Designing a minibinder against 8-oxo-dGTP diphosphatase

Our target is 8-oxo-dGTP diphosphatase from the Patescibacteria group.

Target sequence: MVIKQYPNVAVKIIIKWKDRILIRRHKNGVFDFPGGRMEFGETVLGALKRELKEELSYNLVKEPRFLDVYNYISKNKKRHSVFLNYILVLKNKPILVDKEGAKNLWLTKQEFISKKIIKEREFLDKIFK

Starting binder: MTEVERLEAELDAITAELEKNGGQDEALVKRGSKVAAALINEVNTSDLEEPEHRKAAGKLLRFAKAAELPENILDAPENALQ

Here is the predicted structure of the unmutated complex.
Amino acid sequence: MVIKQYPNVAVKIIIKWKDRILIRRHKNGVFDFPGGRMEFGETVLGALKRELKEELSYNLVKEPRFLDVYNYISKNKKRHSVFLNYILVLKNKPILVDKEGAKNLWLTKQEFISKKIIKEREFLDKIFK
Amino acid sequence: MTEVERLEAELDAITAELEKNGGQDEALVKRGSKVAAALINEVNTSDLEEPEHRKAAGKLLRFAKAAELPENILDAPENALQ
Repeated sequence: MVIKQYPNVAVKIIIKWKDRILIRRHKNGVFDFPGGRMEFGETVLGALKRELKEELSYNLVKEPRFLDVYNYISKNKKRHSVFLNYILVLKNKPILVDKEGAKNLWLTKQEFISKKIIKEREFLDKIFK
Repeated sequence: MTEVERLEAELDAITAELEKNGGQDEALVKRGSKVAAALINEVNTSDLEEPEHRKAAGKLLRFAKAAELPENILDAPENALQ
């Protein structure tokens, strides 16, 4: 019997304020956008609201704009995720709480480049446009 | 008058009392934390101009300092108010 594997579906949100984008830095040095796996039975907006409350104590009220879909397949092919990316542009810098295990950083495009946070230059240019 | 102004006033009163007590009143810290959370939510969802936003953020920082909470409760209070 062949066991079928399916990709995870995850939601991510690019939160932009002025020339800066929010990124979370974990203790292991990994950078990640807010968001995570959708749970069975959730809508996309529901998953975004849950993840933002969990990770940032942030109450998502303004509906974010759909940005694109990104496919991630790990080198060893043991992980496959489909990311639904959203963008939210804010007039004011939100007051956020660092949750255990990660720090919230507001970084410029140049800082994203120097820290090598995003490898795909076209995506980097798209979110900082 | 506004909800932000009302929450700010309540937070200021709690902060002032904590500054007198050196942050030792656990019940007052708990109340202040609830007010602070409400203020943060109101600021994040309101269309405040820069001076009003900066004022609210400053009051939240003053509260966090006055509360002198154990680090495990306020692991990064300055980060929460940046």

Every structure and binding verdict here comes from computation rather than experiment.

We begin with histidine 53 to phenylalanine in the binder's third helix and asparagine 79 to aspartate in its fourth. The starting design, our baseline, has no reliable placement on the target, so neither has known partners. Incorporating these edits is predicted to reduce affinity. The mutant cannot be placed either, leaving no contacts to explain why.

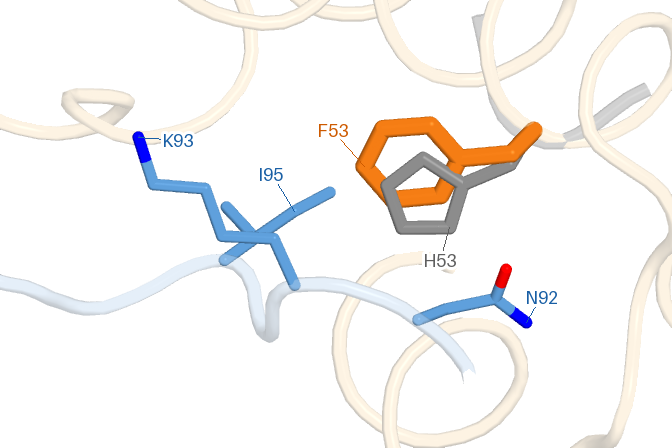
Histidine 53 to phenylalanine, with target Asn92, Lys93 and Ile95; old side chains are gray, new ones orange and target residues blue. Here and below, any dashes link polar atoms that lie close in one sampled model; the description keeps to bonds found in a majority of the models.

Next come asparagine 41 to leucine in helix two and glutamate 50 to leucine in helix three, again without known partners. For binding to the target, the pair is predicted to be detrimental. Two polar side chains become greasy ones, and still no dependable pose emerges.

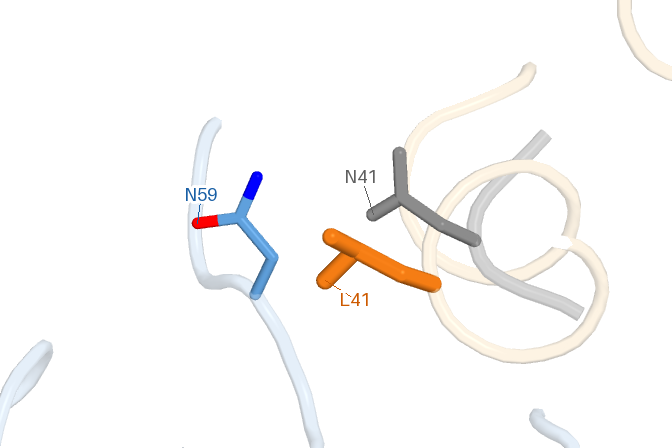
Asparagine 41 to leucine, with target Asn59.

Now take valine 43 to leucine in helix two and leucine 48 to proline in the following loop, neither with assignable contacts. Once these edits are adopted, the binder is expected to bind more loosely. Proline restricts the backbone, but with the pose still uncertain, we cannot identify a cause.

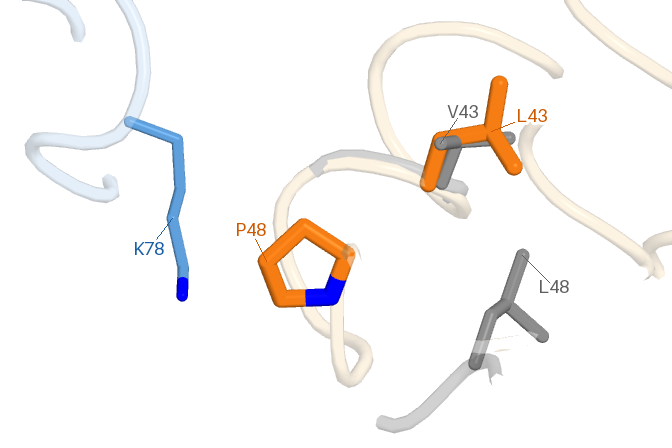
Leucine 48 to proline and valine 43 to leucine, with target Lys78 and the old binder laid onto the new pose.

This mutant carries asparagine 44 to arginine, in helix two, where the old partners are likewise unknown. As far as predicted binding goes, the edit is detrimental. The long, positive side chain brings no convincing pose, and we keep the starting baseline.

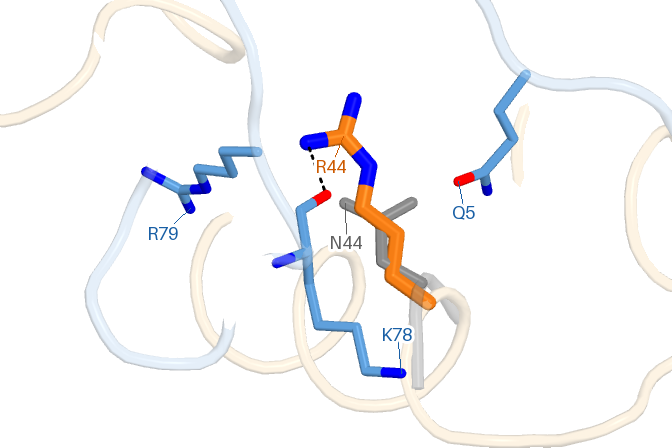
Asparagine 44 to arginine, with target Gln5, Lys78 and Arg79 and the old binder laid onto the new pose.

We return to helix four for asparagine 79 to lysine, still without contacts to guide us. If this edit is introduced, the predicted verdict is a large improvement, and the mutant becomes the baseline. A credible pose appears, with Lys79 forming a salt bridge to target Asp98 and a hydrogen bond from its own backbone to target Lys93. The charge pairing plausibly helps the binder settle at this site.

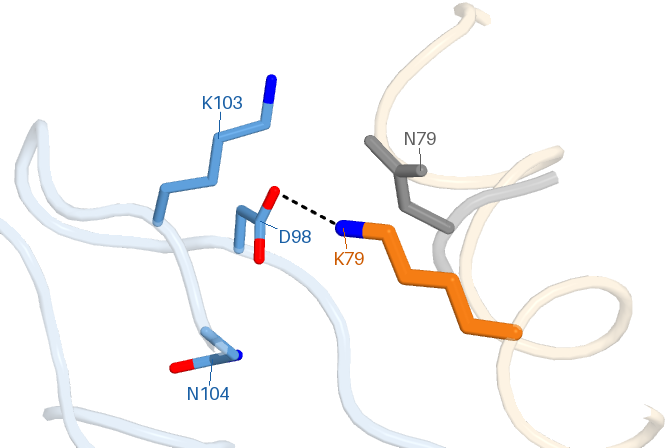
Asparagine 79 to lysine, with target Asp98, Lys103 and Asn104 and the old binder laid onto the new pose.

On that baseline we try glutamine 24 to lysine and glutamate 68 to lysine, both in binder loops with no lasting target contact. Incorporating them is predicted to boost affinity, so both carry forward. Neither lysine steadily touches the target. The binder's charge becomes more positive, but the contacts do not explain the gain.

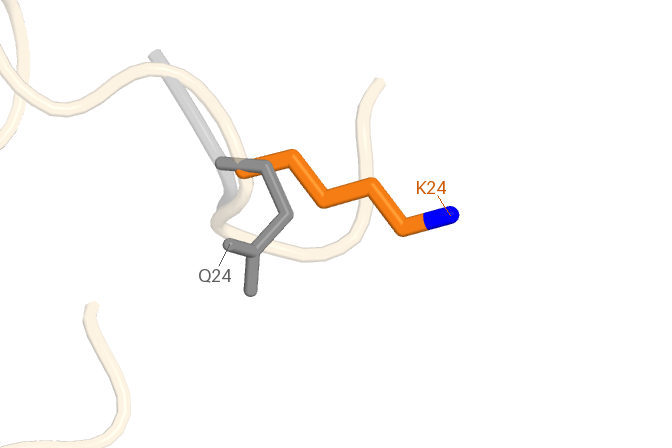
Glutamine 24 to lysine, with no target residue near enough to draw.

Consider isoleucine 40 to alanine with glutamate 50 to alanine. Binder Ile40 rests against target Ile95, while Glu50 grazes target Asn92. For predicted binding, the combination is strongly detrimental. The binder no longer docks reliably. Removing hydrophobic bulk beside Ile95 is a reasonable suspect, though we cannot separate the two edits.

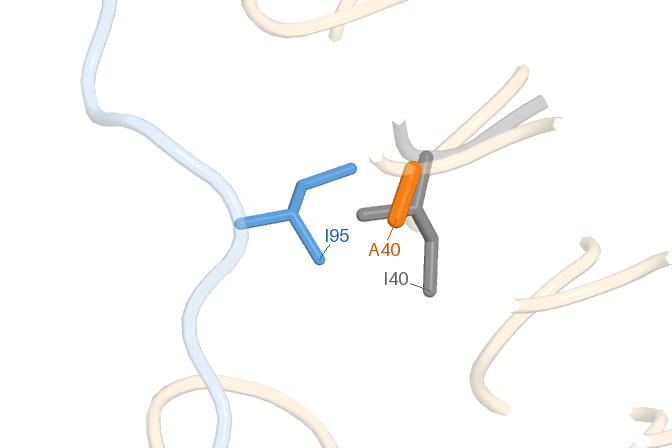
Isoleucine 40 to alanine, with target Ile95.

Then we have asparagine 41 to histidine and, in helix four, alanine 76 to isoleucine. Asn41 hydrogen bonds to target Asn59, and Ala76 sits against target Val97. Once this mutant is adopted, the binder is expected to bind far more loosely. No trustworthy pose remains. Both replacements are larger, so either might crowd a close fit, and histidine may not reproduce the amide's hydrogen bond.

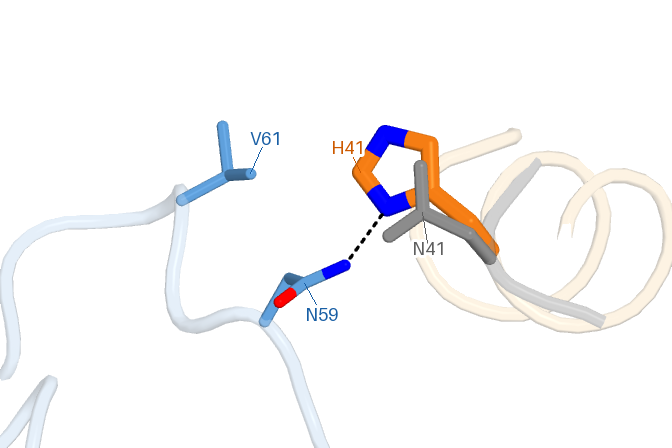
Asparagine 41 to histidine, with target Asn59 and Val61.

Our next edits are leucine 28 to valine in helix two and glycine 58 to lysine in helix three, neither in sustained contact with the target. As far as binding goes, they are predicted to be beneficial, and both join the baseline. The new residues make no steady contact either. Lysine suits a helix better than glycine, so the binder's fold may benefit, but that is conjecture.

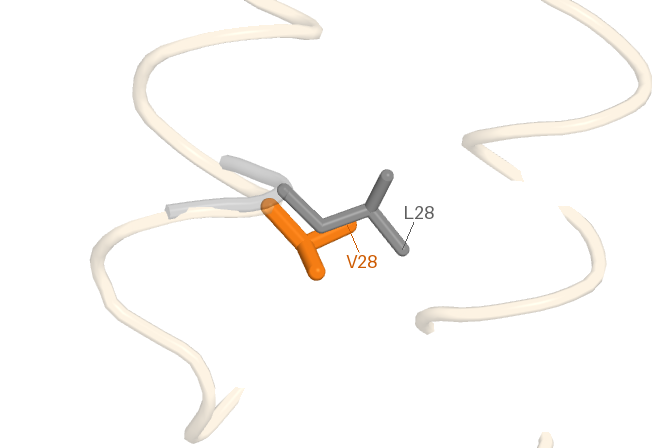
Leucine 28 to valine, with no target residue close enough to show.

Now we pair asparagine 21 to serine, in helix one, with lysine 79 to asparagine. Asn21 has no regular target partner, while Lys79 bonds to target Lys93 and Asp98. If these edits are introduced, the predicted verdict is severe impairment. Ser21 finds no partner, Asn79 merely leans on Lys93, and the pose moves. Binder Val43 and Leu60 now meet target Ile95, but binder Thr45 leaves target Asn59, Ala76 leaves target Val97, and Asn72 loses its hydrogen bond to the Asp98 backbone. The new packing apparently cannot compensate.

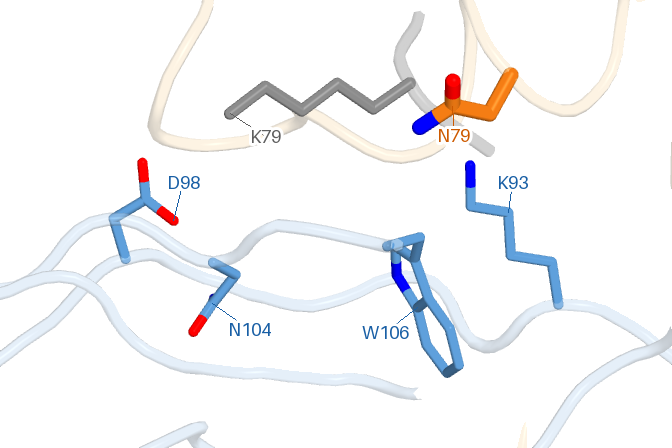
Lysine 79 to asparagine, with target Lys93, Asp98, Asn104 and Trp106.

We try lysine 79 to asparagine again, now with proline 51 to serine in helix three. Lys79 starts with the same bonds, and Pro51 has no persistent target contact. Incorporating this pair is predicted to leave affinity about the same, so the baseline stays. Ser51 gains no contact, and Asn79 gives up the salt bridge but keeps its backbone hydrogen bond to target Lys93. The salt bridge is therefore dispensable in this context, and preserving the backbone bond and the pose may matter more.

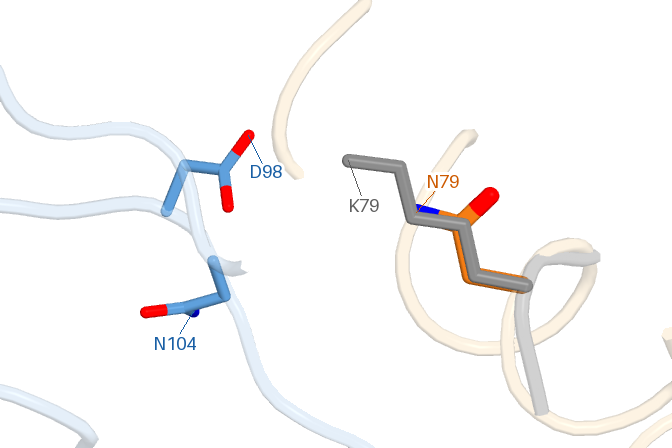
Lysine 79 to asparagine, with target Asp98 and Asn104.

Here we combine lysine 79 to alanine with glutamine 82 to phenylalanine. Lys79 engages target Lys93 and Asp98, and the binder's terminal Gln82 brushes target Trp17 and Lys93. For binding to the target, the edits are predicted to be highly detrimental. Neither new residue holds a contact, and the binder shifts. Its Val43 reaches target Ile95, but Thr45, Ala76 and Ala80 part from target Asn59, Val97 and Ile95 respectively. Helix four seems to lose its seating, through either edit or both.

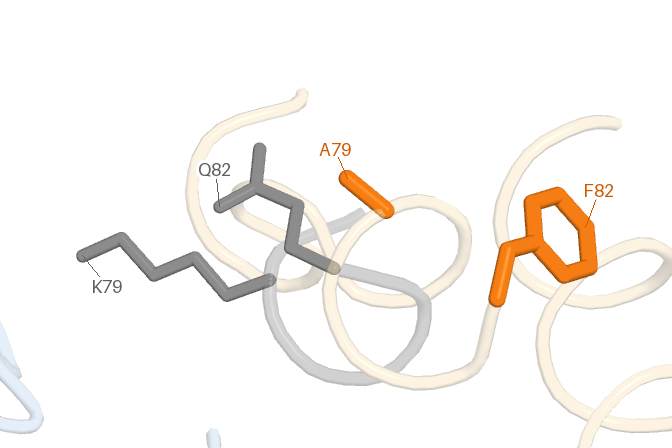
Lysine 79 to alanine and glutamine 82 to phenylalanine, with the old binder laid onto the new pose and no target residue within drawing range.

Take isoleucine 40 to valine together with lysine 79 to isoleucine. The old residues provide packing on target Ile95 and the bonds to target Lys93 and Asp98, respectively. Once these edits are adopted, the binder is expected to bind much more loosely. Val40 still packs against Ile95, but Ile79 only skims Lys93, and binder Ala76 separates from target Val97. That casts suspicion on position 79, without clearing the valine.

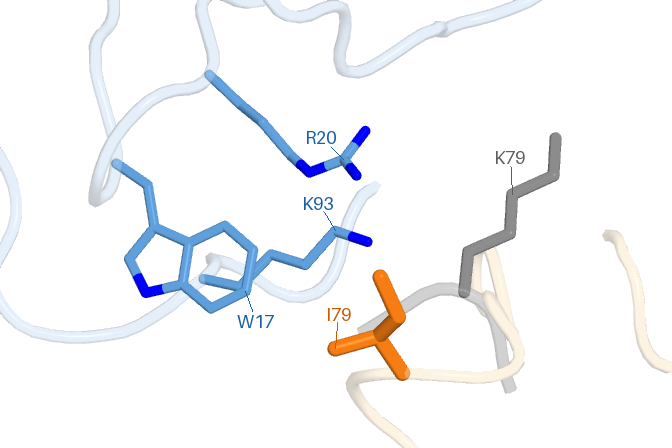
Lysine 79 to isoleucine, with target Trp17, Arg20 and Lys93 and the old binder laid onto the new pose.

In helix three we make glutamate 50 to aspartate and alanine 57 to phenylalanine. Glu50 lightly touches target Asn92, and Ala57 just reaches target Ile95. As far as predicted binding goes, this is sharply detrimental. The mutant has no reliable pose. An aromatic ring may not fit where alanine did, although the shorter acid could also contribute.

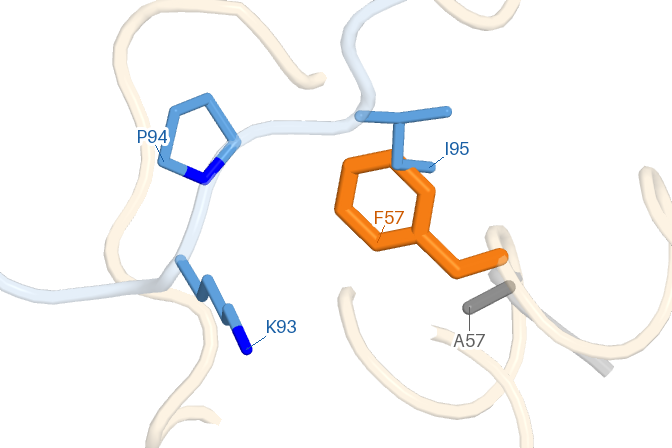
Alanine 57 to phenylalanine, with target Lys93, Pro94 and Ile95 and the mutant laid onto the earlier design's pose.

Next is isoleucine 73 to valine, in helix four, where the old side chain makes glancing contact with target Val97. If it is introduced, the predicted verdict is essentially no change, and we keep the baseline. Val73 makes the same light contact, suggesting that the missing methyl group contributes little.

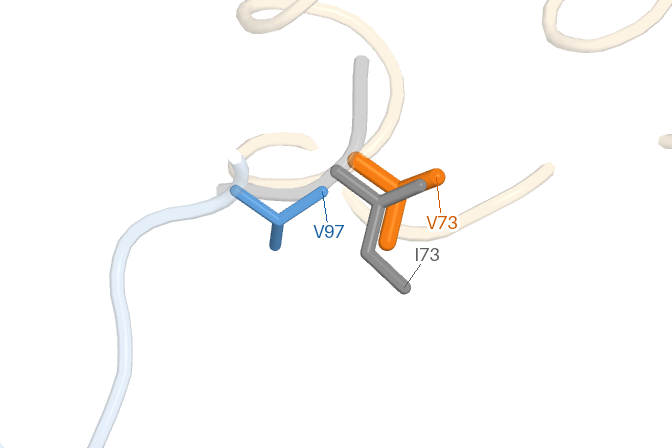
Isoleucine 73 to valine, with target Val97.

In the loop between helices two and three, we try aspartate 47 to glutamine and leucine 48 to glutamate. Asp47 forms a salt bridge with target Lys62, and the Leu48 backbone hydrogen bonds to target Asn92. Incorporating these edits is predicted to reduce affinity greatly. The pose becomes uncertain. Neutral glutamine cannot make a salt bridge, and a charge replacing leucine might unsettle the loop, so either could be responsible.

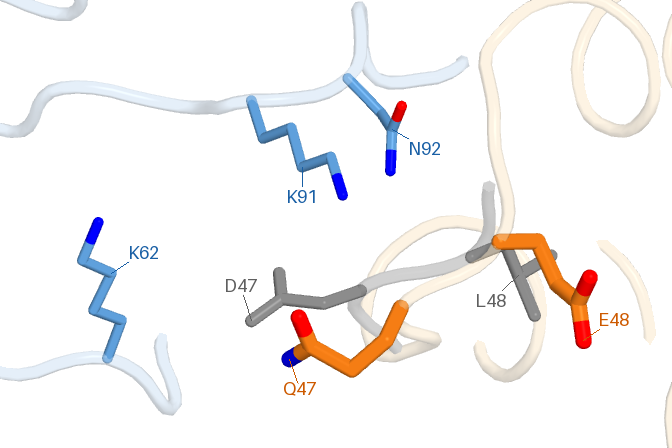
Aspartate 47 to glutamine and leucine 48 to glutamate, with target Lys62, Lys91 and Asn92.

Now glutamate 50 to aspartate comes with proline 77 to lysine. Glu50 grazes target Asn92, while Pro77, in helix four, nestles against target Ile95. For binding to the target, the pair is predicted to be very detrimental. The binder cannot be docked with confidence. Swapping a compact ring for a flexible, charged chain probably suits Ile95 poorly, but the aspartate, shared with another heavy loss, remains a suspect too.

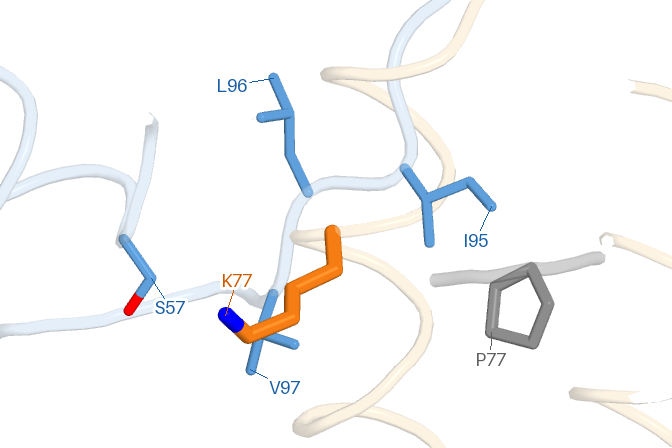
Proline 77 to lysine, with target Ser57, Ile95, Leu96 and Val97 and the mutant laid onto the earlier design's pose.

The best design overall is our standing baseline, carrying asparagine 79 to lysine, glutamine 24 to lysine, glutamate 68 to lysine, leucine 28 to valine and glycine 58 to lysine. It has a confidently modelled interface and is predicted to bind far better than the start.

Final binder: MTEVERLEAELDAITAELEKNGGKDEAVVKRGSKVAAALINEVNTSDLEEPEHRKAAKKLLRFAKAAKLPENILDAPEKALQ

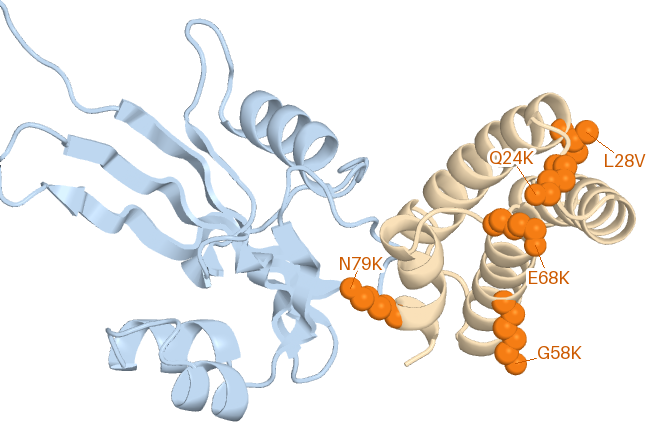
The final complex, with the target pale blue, the binder pale orange and side chains that differ from the start as orange spheres.

So what does this target want? The predictions favor compact hydrophobic packing on an exposed loop, with binder Ile40, Pro77 and Ala80 around target Ile95, and a small Ala76 against target Val97. Either isoleucine or valine serves at binder position 73.

Around that patch, they favor polar partners. Binder Asn44, His53 and Asn72 hydrogen bond to the target backbone at Ile95, Lys93 and Asp98 respectively, with Asn44 also resting on target Tyr58 and Pro94. Binder Asn41 and Thr45 meet target Asn59, and the Leu48 backbone bonds to target Asn92. Acidic binder Asp47 and Glu49 pair with target Lys62 and Lys91. At binder position 79, lysine is the best-supported choice, bonding to target Lys93 and Asp98, though asparagine is tolerated in one context.

The predictions discourage added bulk at binder positions 57 and 76, alanine at 40, lysine at 77, nonpolar residues at 79, and changes to Asn41, Asp47, Leu48 or Glu50. Those warnings all come from paired edits, so hold each one loosely.